# Editing an antibody against a Bolinopsis NPC2-like protein

Our target is NPC intracellular cholesterol transporter 2-like, from Bolinopsis microptera.

Target sequence: MVSPRTFLFLFFSLCVCYGVDLAHKDCGSTGEVIKVFSEDCADPVCKAKKGHSYQIQMEFKPAGQVTTLKALLYGVISGIPIPFPLPQPDGCVACGNVCPISAATDSTYSAALKVESAYPAIKIVSRWILQDQDSVKVICIEIPVVIIS

Starting antibody Fv, numbered sequentially along each chain: VH: EVQLQESGPSLVKPSQTLSLTCSVTGDSITNDVWSWIRKFPGNKLEYMGYIFYSGFTFYHPSLKSRISITRDTSKNQYYLQLNSVTTEDTATYYCARGDMDYWGQGTSVTVSS VL: DIVLTQSPATLSVTPGDSVSLSCRASQSINTYLHWYQQKSHESPRLLIKYDNKRASGIPSRFSGSGSGTDFTLSINSVETEDFGMYFCQQNDLETITFGGGTKLEIK

Modelled complex:
């Protein structure tokens, strides 16, 4: 669990143009997922070392107008979605987005996550969700990650 | 074969604490997610919460002020503690693994004076 | 909380009939909907996971369908051992909820 004070230096997540394309699977996106990548990963399945921070970025186009956009992150363990707090869950301010976002507009969400020492060193599936004002999943993607020591 | 078995008191007085044990054989509680579910009179099921193999817990928001789920990995057991019970906590309590493919037999708990 | 509404509350049928049980979610849960059977004096048994995937050992007469908010459990040619309670359950987000159940009983 990351405290609000720990997130202070991560509050200003920057969006990038380049990185390693990450393996991912759709889990119910109503919008179009364009690209999922990270500048901090070396492989399509990111090997995330405890104590280090990793930026994950996704580019997408919503299918309809988006007036609010909430980002959620889960670690899926044996089918159970375990919630993990995001440093900037408001997608309307992330990466310079300005809501409302018109349909089919190229949009970006990015978050830098610190891998806490208490996390197990295992392969997990991270589920990333961007919800609009109607709780519709504009984006739902599952990104496999291997947590290493 | 994975087996779960609930144990604990069948009668608890109001305002007391309900304490239940889930004993697990055929799998290690240091793997997977381990849940508590209860079934009220009238066949209503409530998911109470879980303990993750790292020790992380999640509790249903309506219970979070009163519930504690803990474990003893050396005994391969995990526990439910529900504080300040009322008659509305009368239910059959189940433990279950992960995606709830294995359930215990359930233990009936009555809260009354 | 995501509310799951099951209908009908009770369904009375003769063995050999084919039936459909409904579960409706208060918001879209994609395919994160699961079905359980609970017979008298038994613990719940997982039948269908992720909308339409039968759990291990479940007879092919059980099938699931639907998506989003509307889900159906179908039992093709009900057998005498199928009578009991049926519950749907969702785990789309961190809060897990169950439907109120449908009682399948002999006519």
């Amino acid at each position: 669990m990351v405290s609000p004070r720990t997130f202070l230096f991560l509050f200003f997540s920057l969006c990038v143009c380049y990185g390693v394309d990450l393996a991912h699977k759709d889990c119910g996106s109503t919008g179009e997922v364009i690209k999922v990548f990270s500048e901090d990963c070396a492989d399509p399945v990111c090997k995330a070392k405890k104590g280090h921070s990793y930026q994950i970025q996704m580019e997408f186009k919503p299918a309809g107008q988006v007036t609010t956009l909430k980002a959620l992150l889960y670690g899926v363990i044996s089918g159970i979605p375990i919630p993990f707090p995001l440093p900037q869950p408001d997608g309307c301010v992330a990466c310079g987005n300005v809501c409302p976002i018109s349909a089919a507009t190229d949009s970006t969400y990015s978050a830098a996550l610190k891998v806490e020492s208490a996390y197990p060193a295992i392969k997990i599936v991270s589920r990333w969700i961007l919800q609009d004002q109607d709780s519709v999943k504009v984006i739902c993607i599952e990104i496999p990650v291997v947590i290493i020591s | 074969e994975v087996q779960l078995q609930e144990s604990g008191p069948s009668l608890v007085k109001p305002s007391q604490t309900l304490s239940l044990t889930c004993s697990v054989t055929g799998d290690s509680i240091t793997n997977d997610v381990w849940s508590w579910i209860r079934k009220f009179p009238g066949n209503k099921l409530e998911y109470m919460g879980y303990i993750f193999y790292s020790g992380f817990t999640f509790y249903h928001p309506s219970l979070k002020s009163r519930i504690s789920i803990t474990r003893d990995t050396s005994k391969n057991q995990y526990y439910l503690q529900l504080n300040s019970v009322t008659t509305e906590d009368t239910a059959t309590y189940y433990c279950a693994r992960g995606d709830m493919d294995y359930w215990g037999q359930g233990t009936s708990v009555t809260v009354s004076s | 909380d995501i509310v799951l509404t099951q209908s009908p509350a009770t369904l009375s049928v003769t063995p050999g009939d084919s039936v459909s049980l409904s579960c409706r979610a208060s918001q879209s849960i994609n395919t994160y909907l699961h079905w359980y059977q609970q017979k008298s004096h038994e613990s719940p048994r997982l039948l269908i996971k992720y909308d339409n995937k039968r759990a291990s050992g479940i007879p092919s007469r059980f099938s699931g369908s639907g998506s989003g908010t509307d889900f159906t459990l179908s039992i093709n040619s009900v057998e005498t051992e199928d009578f009991g309670m049926y519950f749907c359950q969702q785990n789309d987000l961190e809060t897990i909820t169950f439907g109120g159940g449908t009682k399948l009983e002999i006519k």

Every structure and binding effect here is a computed prediction, and nothing has been measured.

## Round 1: light Asn91Leu

We begin in CDR-L3 with light Asn91Leu, which is predicted to improve binding. The asparagine hydrogen-bonds to the backbone of target Gly79 and rests on Pro81. Leucine gives up that bond and only grazes these residues, Ile80 and Arg127. The contacts alone don't explain the gain, though leucine may suit this largely nonpolar stretch. This design becomes the reference, our running best.

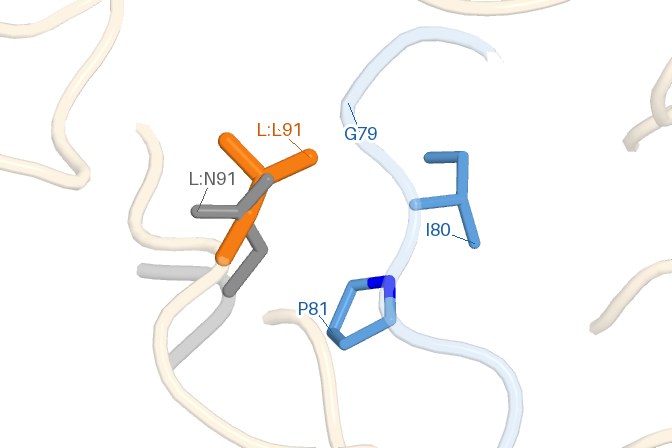
Light Asn91Leu, with the old side chain in gray, the new one in orange, and target Gly79, Ile80 and Pro81 in blue. Throughout, dashed lines are the polar contacts of just the one model drawn; the text counts only contacts that most of the models share.

## Round 2: light Ile96Asp

Further along that loop, light Ile96Asp is predicted to impair binding severely. Isoleucine sits against target Ile80, whereas with aspartate no reliable complex emerges. The likely trouble is the cost of burying a charge against a greasy side chain. We keep the reference.

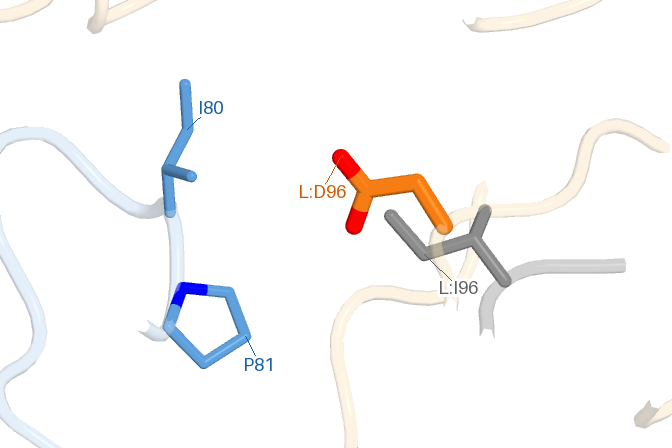
Light Ile96Asp beside target Ile80 and Pro81.

## Round 3: heavy Tyr50Ile + heavy Phe56Ile + heavy Gly98Ile

These three edits together are predicted to impair binding greatly. In CDR-H2, heavy Tyr50 covers target Ile80 and Ile82, and heavy Phe56 covers Ile82 and Pro83. Heavy Gly98, in CDR-H3, brushes target Ser78 and Ile80. Afterwards, the binding geometry is uncertain. Losing broad rings could hurt, as could crowding the glycine's place, but we can't separate them. None is kept.

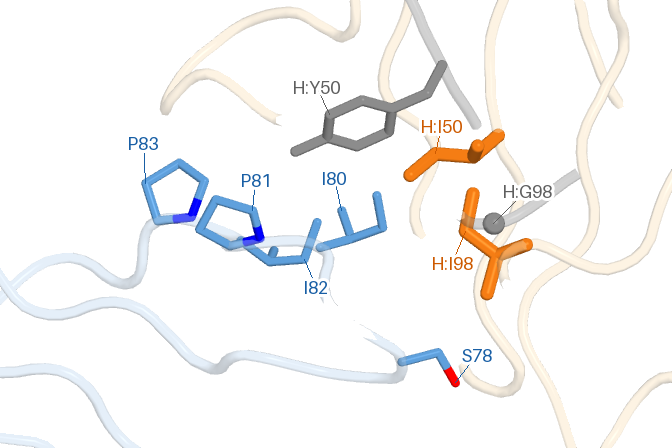
Heavy Tyr50Ile and heavy Gly98Ile with target Ser78 and Ile80 through Pro83.

## Round 4: light Asp92Gly

Back in CDR-L3, we see a large predicted impairment from light Asp92Gly. Aspartate forms a salt bridge with target Lys137, while its backbone hydrogen-bonds to Arg127. The glycine version has no dependable docked arrangement. Presumably the charge pair matters, and glycine may also loosen the loop. Aspartate stays.

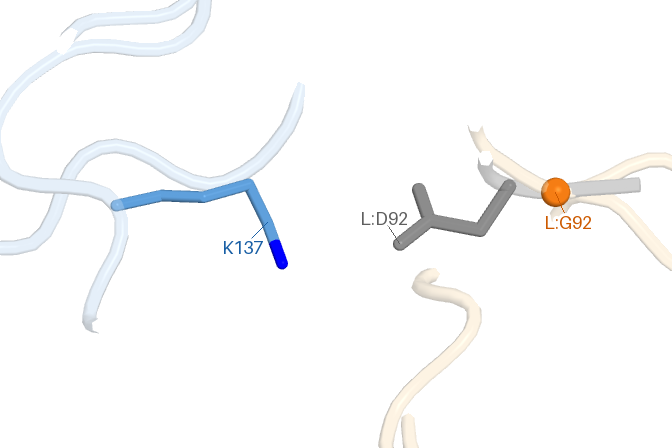
Light Asp92Gly next to target Lys137.

## Round 5: light Asn30His

Now take light Asn30His, in CDR-L1, which is predicted to improve binding. Asparagine touches target Cys27 and hydrogen-bonds to its backbone. Histidine shows no such bond here, but lies across both Cys27 and Gly28. Its flat ring plausibly covers this target loop better. We carry it into the reference.

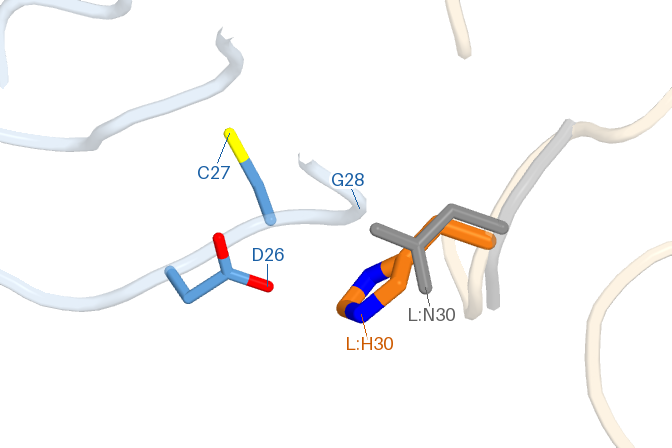
Light Asn30His alongside target Asp26, Cys27 and Gly28.

## Round 6: light Ser28Arg

Light Ser28Arg, also in CDR-L1, is predicted to impair binding sharply. Serine just reaches target Lys137, and arginine finds no lasting partner. Elsewhere, light Tyr32, Leu93 and Glu94 lose their packing on target Cys27, Tyr74 and Pro83, respectively. The light chain may be sitting differently, but the local contacts don't tell us why. The reference stands.

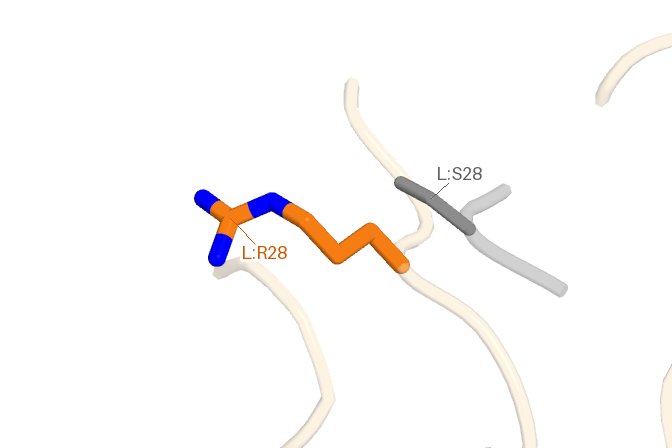
Light Ser28Arg, with no target residue near enough to draw.

## Round 7: heavy Ser54Ala + light Asp51Ala + light Leu93Glu

This combination is predicted to leave binding about the same. Heavy position 54, in CDR-H2, goes from no steady contact to skimming target Ala118. Light position 51, in CDR-L2, stays off the target.

In CDR-L3, light Leu93 leans on target Tyr74, while glutamate only grazes Tyr74 and Pro81. Light Glu94 also stops packing on Tyr74, and light Asp92 loses its backbone bond to target Arg127. These losses seem tolerated or offset, but we adopt nothing.

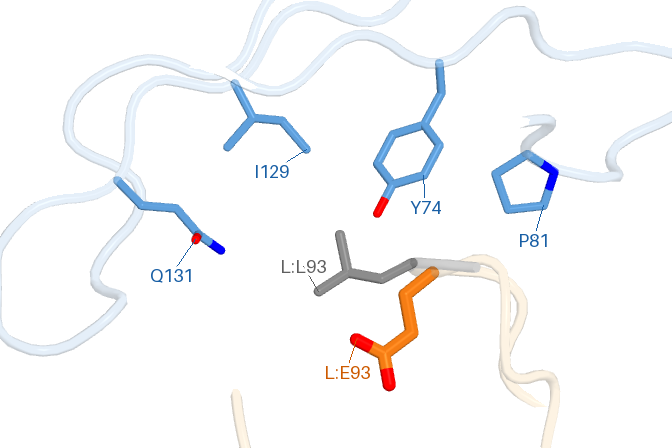
Light Leu93Glu near target Tyr74, Pro81, Ile129 and Gln131.

## Round 8: heavy Asn31Asp + light Asp92Ser + light Leu93Gly

Here the edits are predicted to impair binding. Heavy position 31, in CDR-H1, has no stable contact either way. Light Ser92 keeps the backbone bond to target Arg127 but lacks the salt bridge to Lys137. Light Gly93 gives up target Tyr74 and scarcely meets Pro81. Light Tyr50 gains contact with target Gly79, which apparently can't compensate. We set all three edits aside.

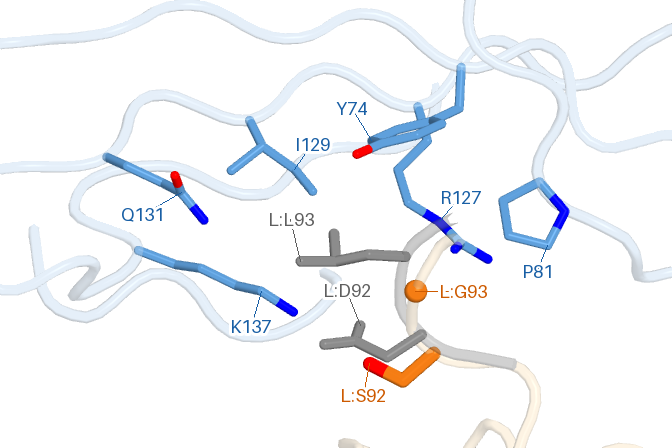
Light Asp92Ser and light Leu93Gly among target residues including Tyr74, Pro81, Arg127 and Lys137.

## Round 9: heavy Tyr53Arg + heavy Gly98Ser + light Leu91Tyr

Taken together, these are predicted to impair binding heavily. In the reference, heavy Tyr53 in CDR-H2 lies on target Pro120 and Ile122, while heavy Gly98 and light Leu91 both skim target Ile80 and nearby residues. The edited antibody can't be placed with confidence. Arginine may suit the nonpolar patch poorly, or the larger residues at the other two sites may crowd the interface. The reference is unchanged.

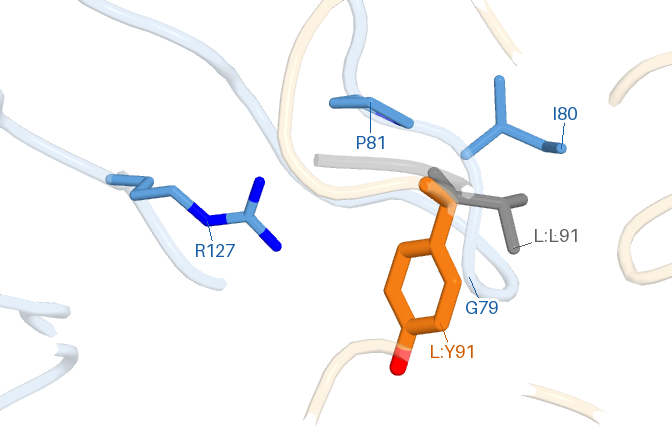
Light Leu91Tyr with target Gly79, Ile80, Pro81 and Arg127.

## Round 10: heavy Phe56Tyr + light Tyr32Trp + light Asp92Gly + light Leu93Phe

This set is predicted to impair binding by a wide margin. Heavy Tyr56 keeps target Pro83 but lets go of Ile82. In CDR-L1, light Trp32 still covers target Cys27 and Arg127, without tyrosine's hydrogen bonds to Arg127 and Glu142.

Light Gly92 loses the salt bridge and backbone bond. Light Phe93 trades target Tyr74 for faint contact with Pro81 and Lys137, and light Glu94 loses its bond to Tyr74, although light Tyr50 picks up target Gly79. Since light Asp92Gly is damaging alone, we needn't blame the new rings. Nothing carries forward.

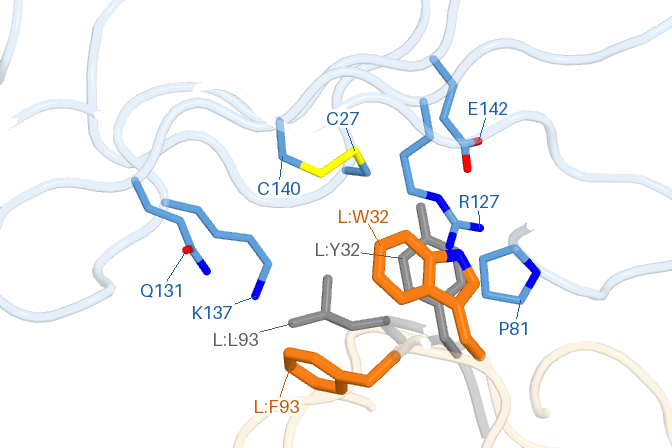
Light Tyr32Trp and light Leu93Phe near target residues including Cys27, Pro81, Arg127, Lys137 and Glu142.

## Round 11: heavy Phe58Asn

With heavy Phe58Asn, in CDR-H2, predicted binding is essentially unchanged. Phenylalanine has no steady target contact, and asparagine merely brushes target Pro83. The position looks peripheral, and we stay with the reference.

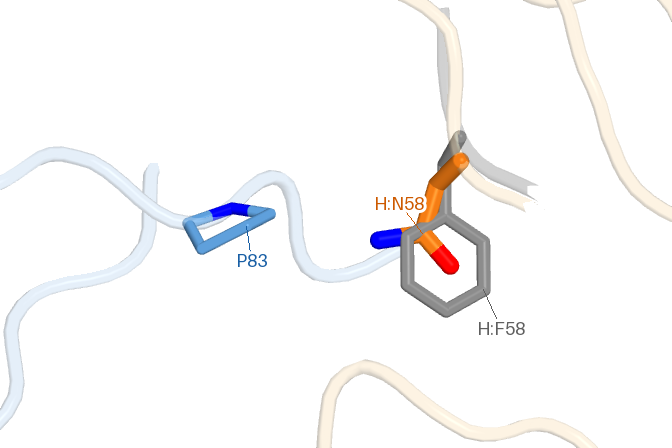
Heavy Phe58Asn beside target Pro83.

## Round 12: heavy Phe58Asn + light Ser28Arg + light Asp51Ala

Combined, these familiar edits are predicted to improve binding. Heavy Asn58 again brushes target Pro83, light Arg28 grazes target Lys137 as serine does, and light Ala51 remains out of contact. That leaves the gain unexplained. Notice that light Ser28Arg alone is strongly unfavorable, so its effect appears to depend on its company. All three enter the reference.

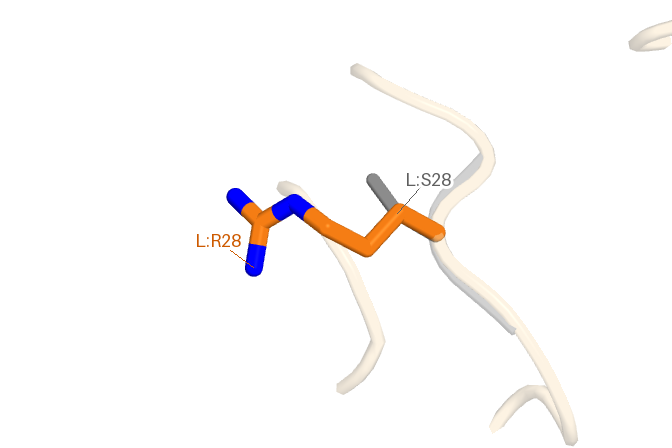
Light Ser28Arg, without any target residue close enough to be shown.

## Round 13: light Leu93Ile

Swapping one isomer for another, light Leu93Ile is predicted to impair binding. Leucine packs against target Tyr74, but isoleucine only skims Tyr74 and Pro81. Next door, light Glu94 loses both its packing and its hydrogen bond to Tyr74. Branching closer to the backbone may shift the loop, so we retain leucine.

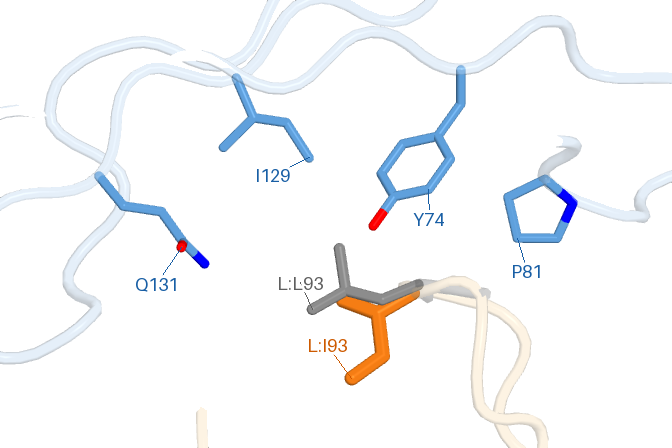
Light Leu93Ile with target Tyr74, Pro81, Ile129 and Gln131.

## Round 14: heavy Met100Phe + light His30Ser + light Asp92Tyr + light Leu93Glu

These four are predicted to impair binding. In CDR-H3, heavy Phe100 settles on target Ile80, which methionine hardly reaches. Light Tyr92 keeps the backbone bond to target Arg127, packs against Arg127 and Lys137, and bonds to the Cys27 backbone. Light Tyr50 packs on and bonds to target Gly79, and light Tyr32 gains target Glu142 packing.

But the salt bridge is gone. Light Ser30 loses histidine's packing and, in this reference, its hydrogen bond to target Cys27. Light Tyr32 loses target Cys27 and its bond to Arg127, and light Glu93 leaves target Tyr74. The new contacts apparently don't repay these losses, and the reference holds.

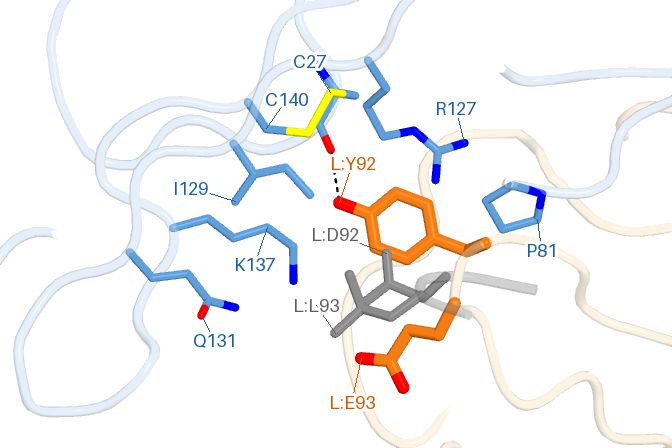
Light Asp92Tyr and light Leu93Glu amid target residues including Cys27, Pro81, Arg127 and Lys137.

## Round 15: heavy Ser54Ala + light Tyr32Phe + light Leu93Glu + light Ile96Leu

This group is predicted to improve binding. Heavy Ala54 now rests on target Ala118. Light Phe32 sheds tyrosine's hydrogen bonds but packs on target Cys27, Arg127 and Glu142. Light Leu96 keeps target Ile80 and adds Pro81. Light Glu93 only grazes target Tyr74 and Pro81, yet light Glu94 gains a backbone bond to Tyr74.

Meanwhile, heavy Phe52 gains target Pro120, heavy Phe56 leaves target Ile82 and Pro83, and light Asp92 loses its backbone bond while keeping the salt bridge. Better nonpolar fit may explain the gain, though no single edit earns the credit. We keep all four.

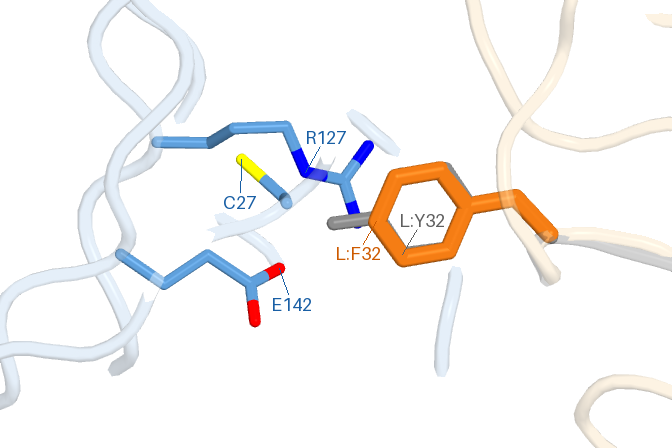
Light Tyr32Phe against target Cys27, Arg127 and Glu142.

## The resulting design

Round 15 gives our best design, with a confidently modelled interface and far better predicted binding than the start. It carries heavy Ser54Ala + Phe58Asn and light Ser28Arg + Asn30His + Tyr32Phe + Asp51Ala + Asn91Leu + Leu93Glu + Ile96Leu.

Final sequence: VH: EVQLQESGPSLVKPSQTLSLTCSVTGDSITNDVWSWIRKFPGNKLEYMGYIFYAGFTNYHPSLKSRISITRDTSKNQYYLQLNSVTTEDTATYYCARGDMDYWGQGTSVTVSS VL: DIVLTQSPATLSVTPGDSVSLSCRASQRIHTFLHWYQQKSHESPRLLIKYANKRASGIPSRFSGSGSGTDFTLSINSVETEDFGMYFCQQLDEETLTFGGGTKLEIK

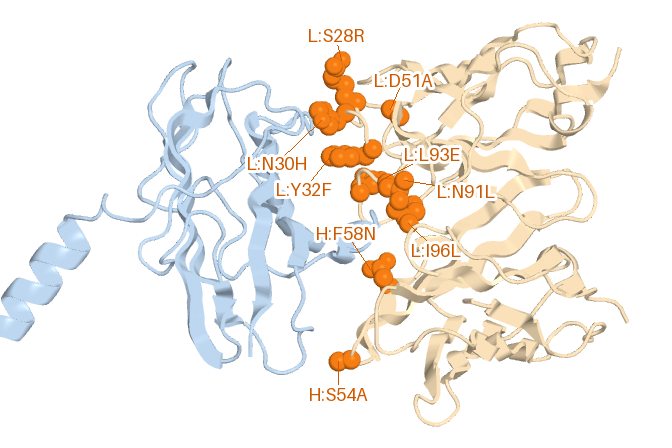
The final complex, with the target in pale blue, the antibody in pale orange, and side chains that differ from the start as orange spheres.

## What this target wants

So what do the predictions favor? First, nonpolar cover for target Ile77, Ile80, Pro81, Ile82, Pro120 and Ile122. That comes from heavy Val33, aromatic rings at heavy 50, 52 and 53, and leucine at light 96, with leucine also preferred over asparagine at light 91. Heavy Ala54 adds a small contact with target Ala118.

Second, they favor aspartate at light 92, opposite target Lys137, as every design replacing it fares worse. Histidine at light 30 and phenylalanine at light 32 cover target Cys27, with the phenylalanine also meeting Arg127 and Glu142. Heavy Asp32 bonds to target Ser78, and light Glu94 holds target Tyr74 and Pro83.

The predictions argue against aspartate at light 96 and isoleucine at light 93. Replacing heavy Tyr50 or Tyr53, or enlarging heavy Gly98, looks risky, though we see those edits only in combinations. And they favor judging edits in context, because the same substitution can be costly alone and still belong to a better design.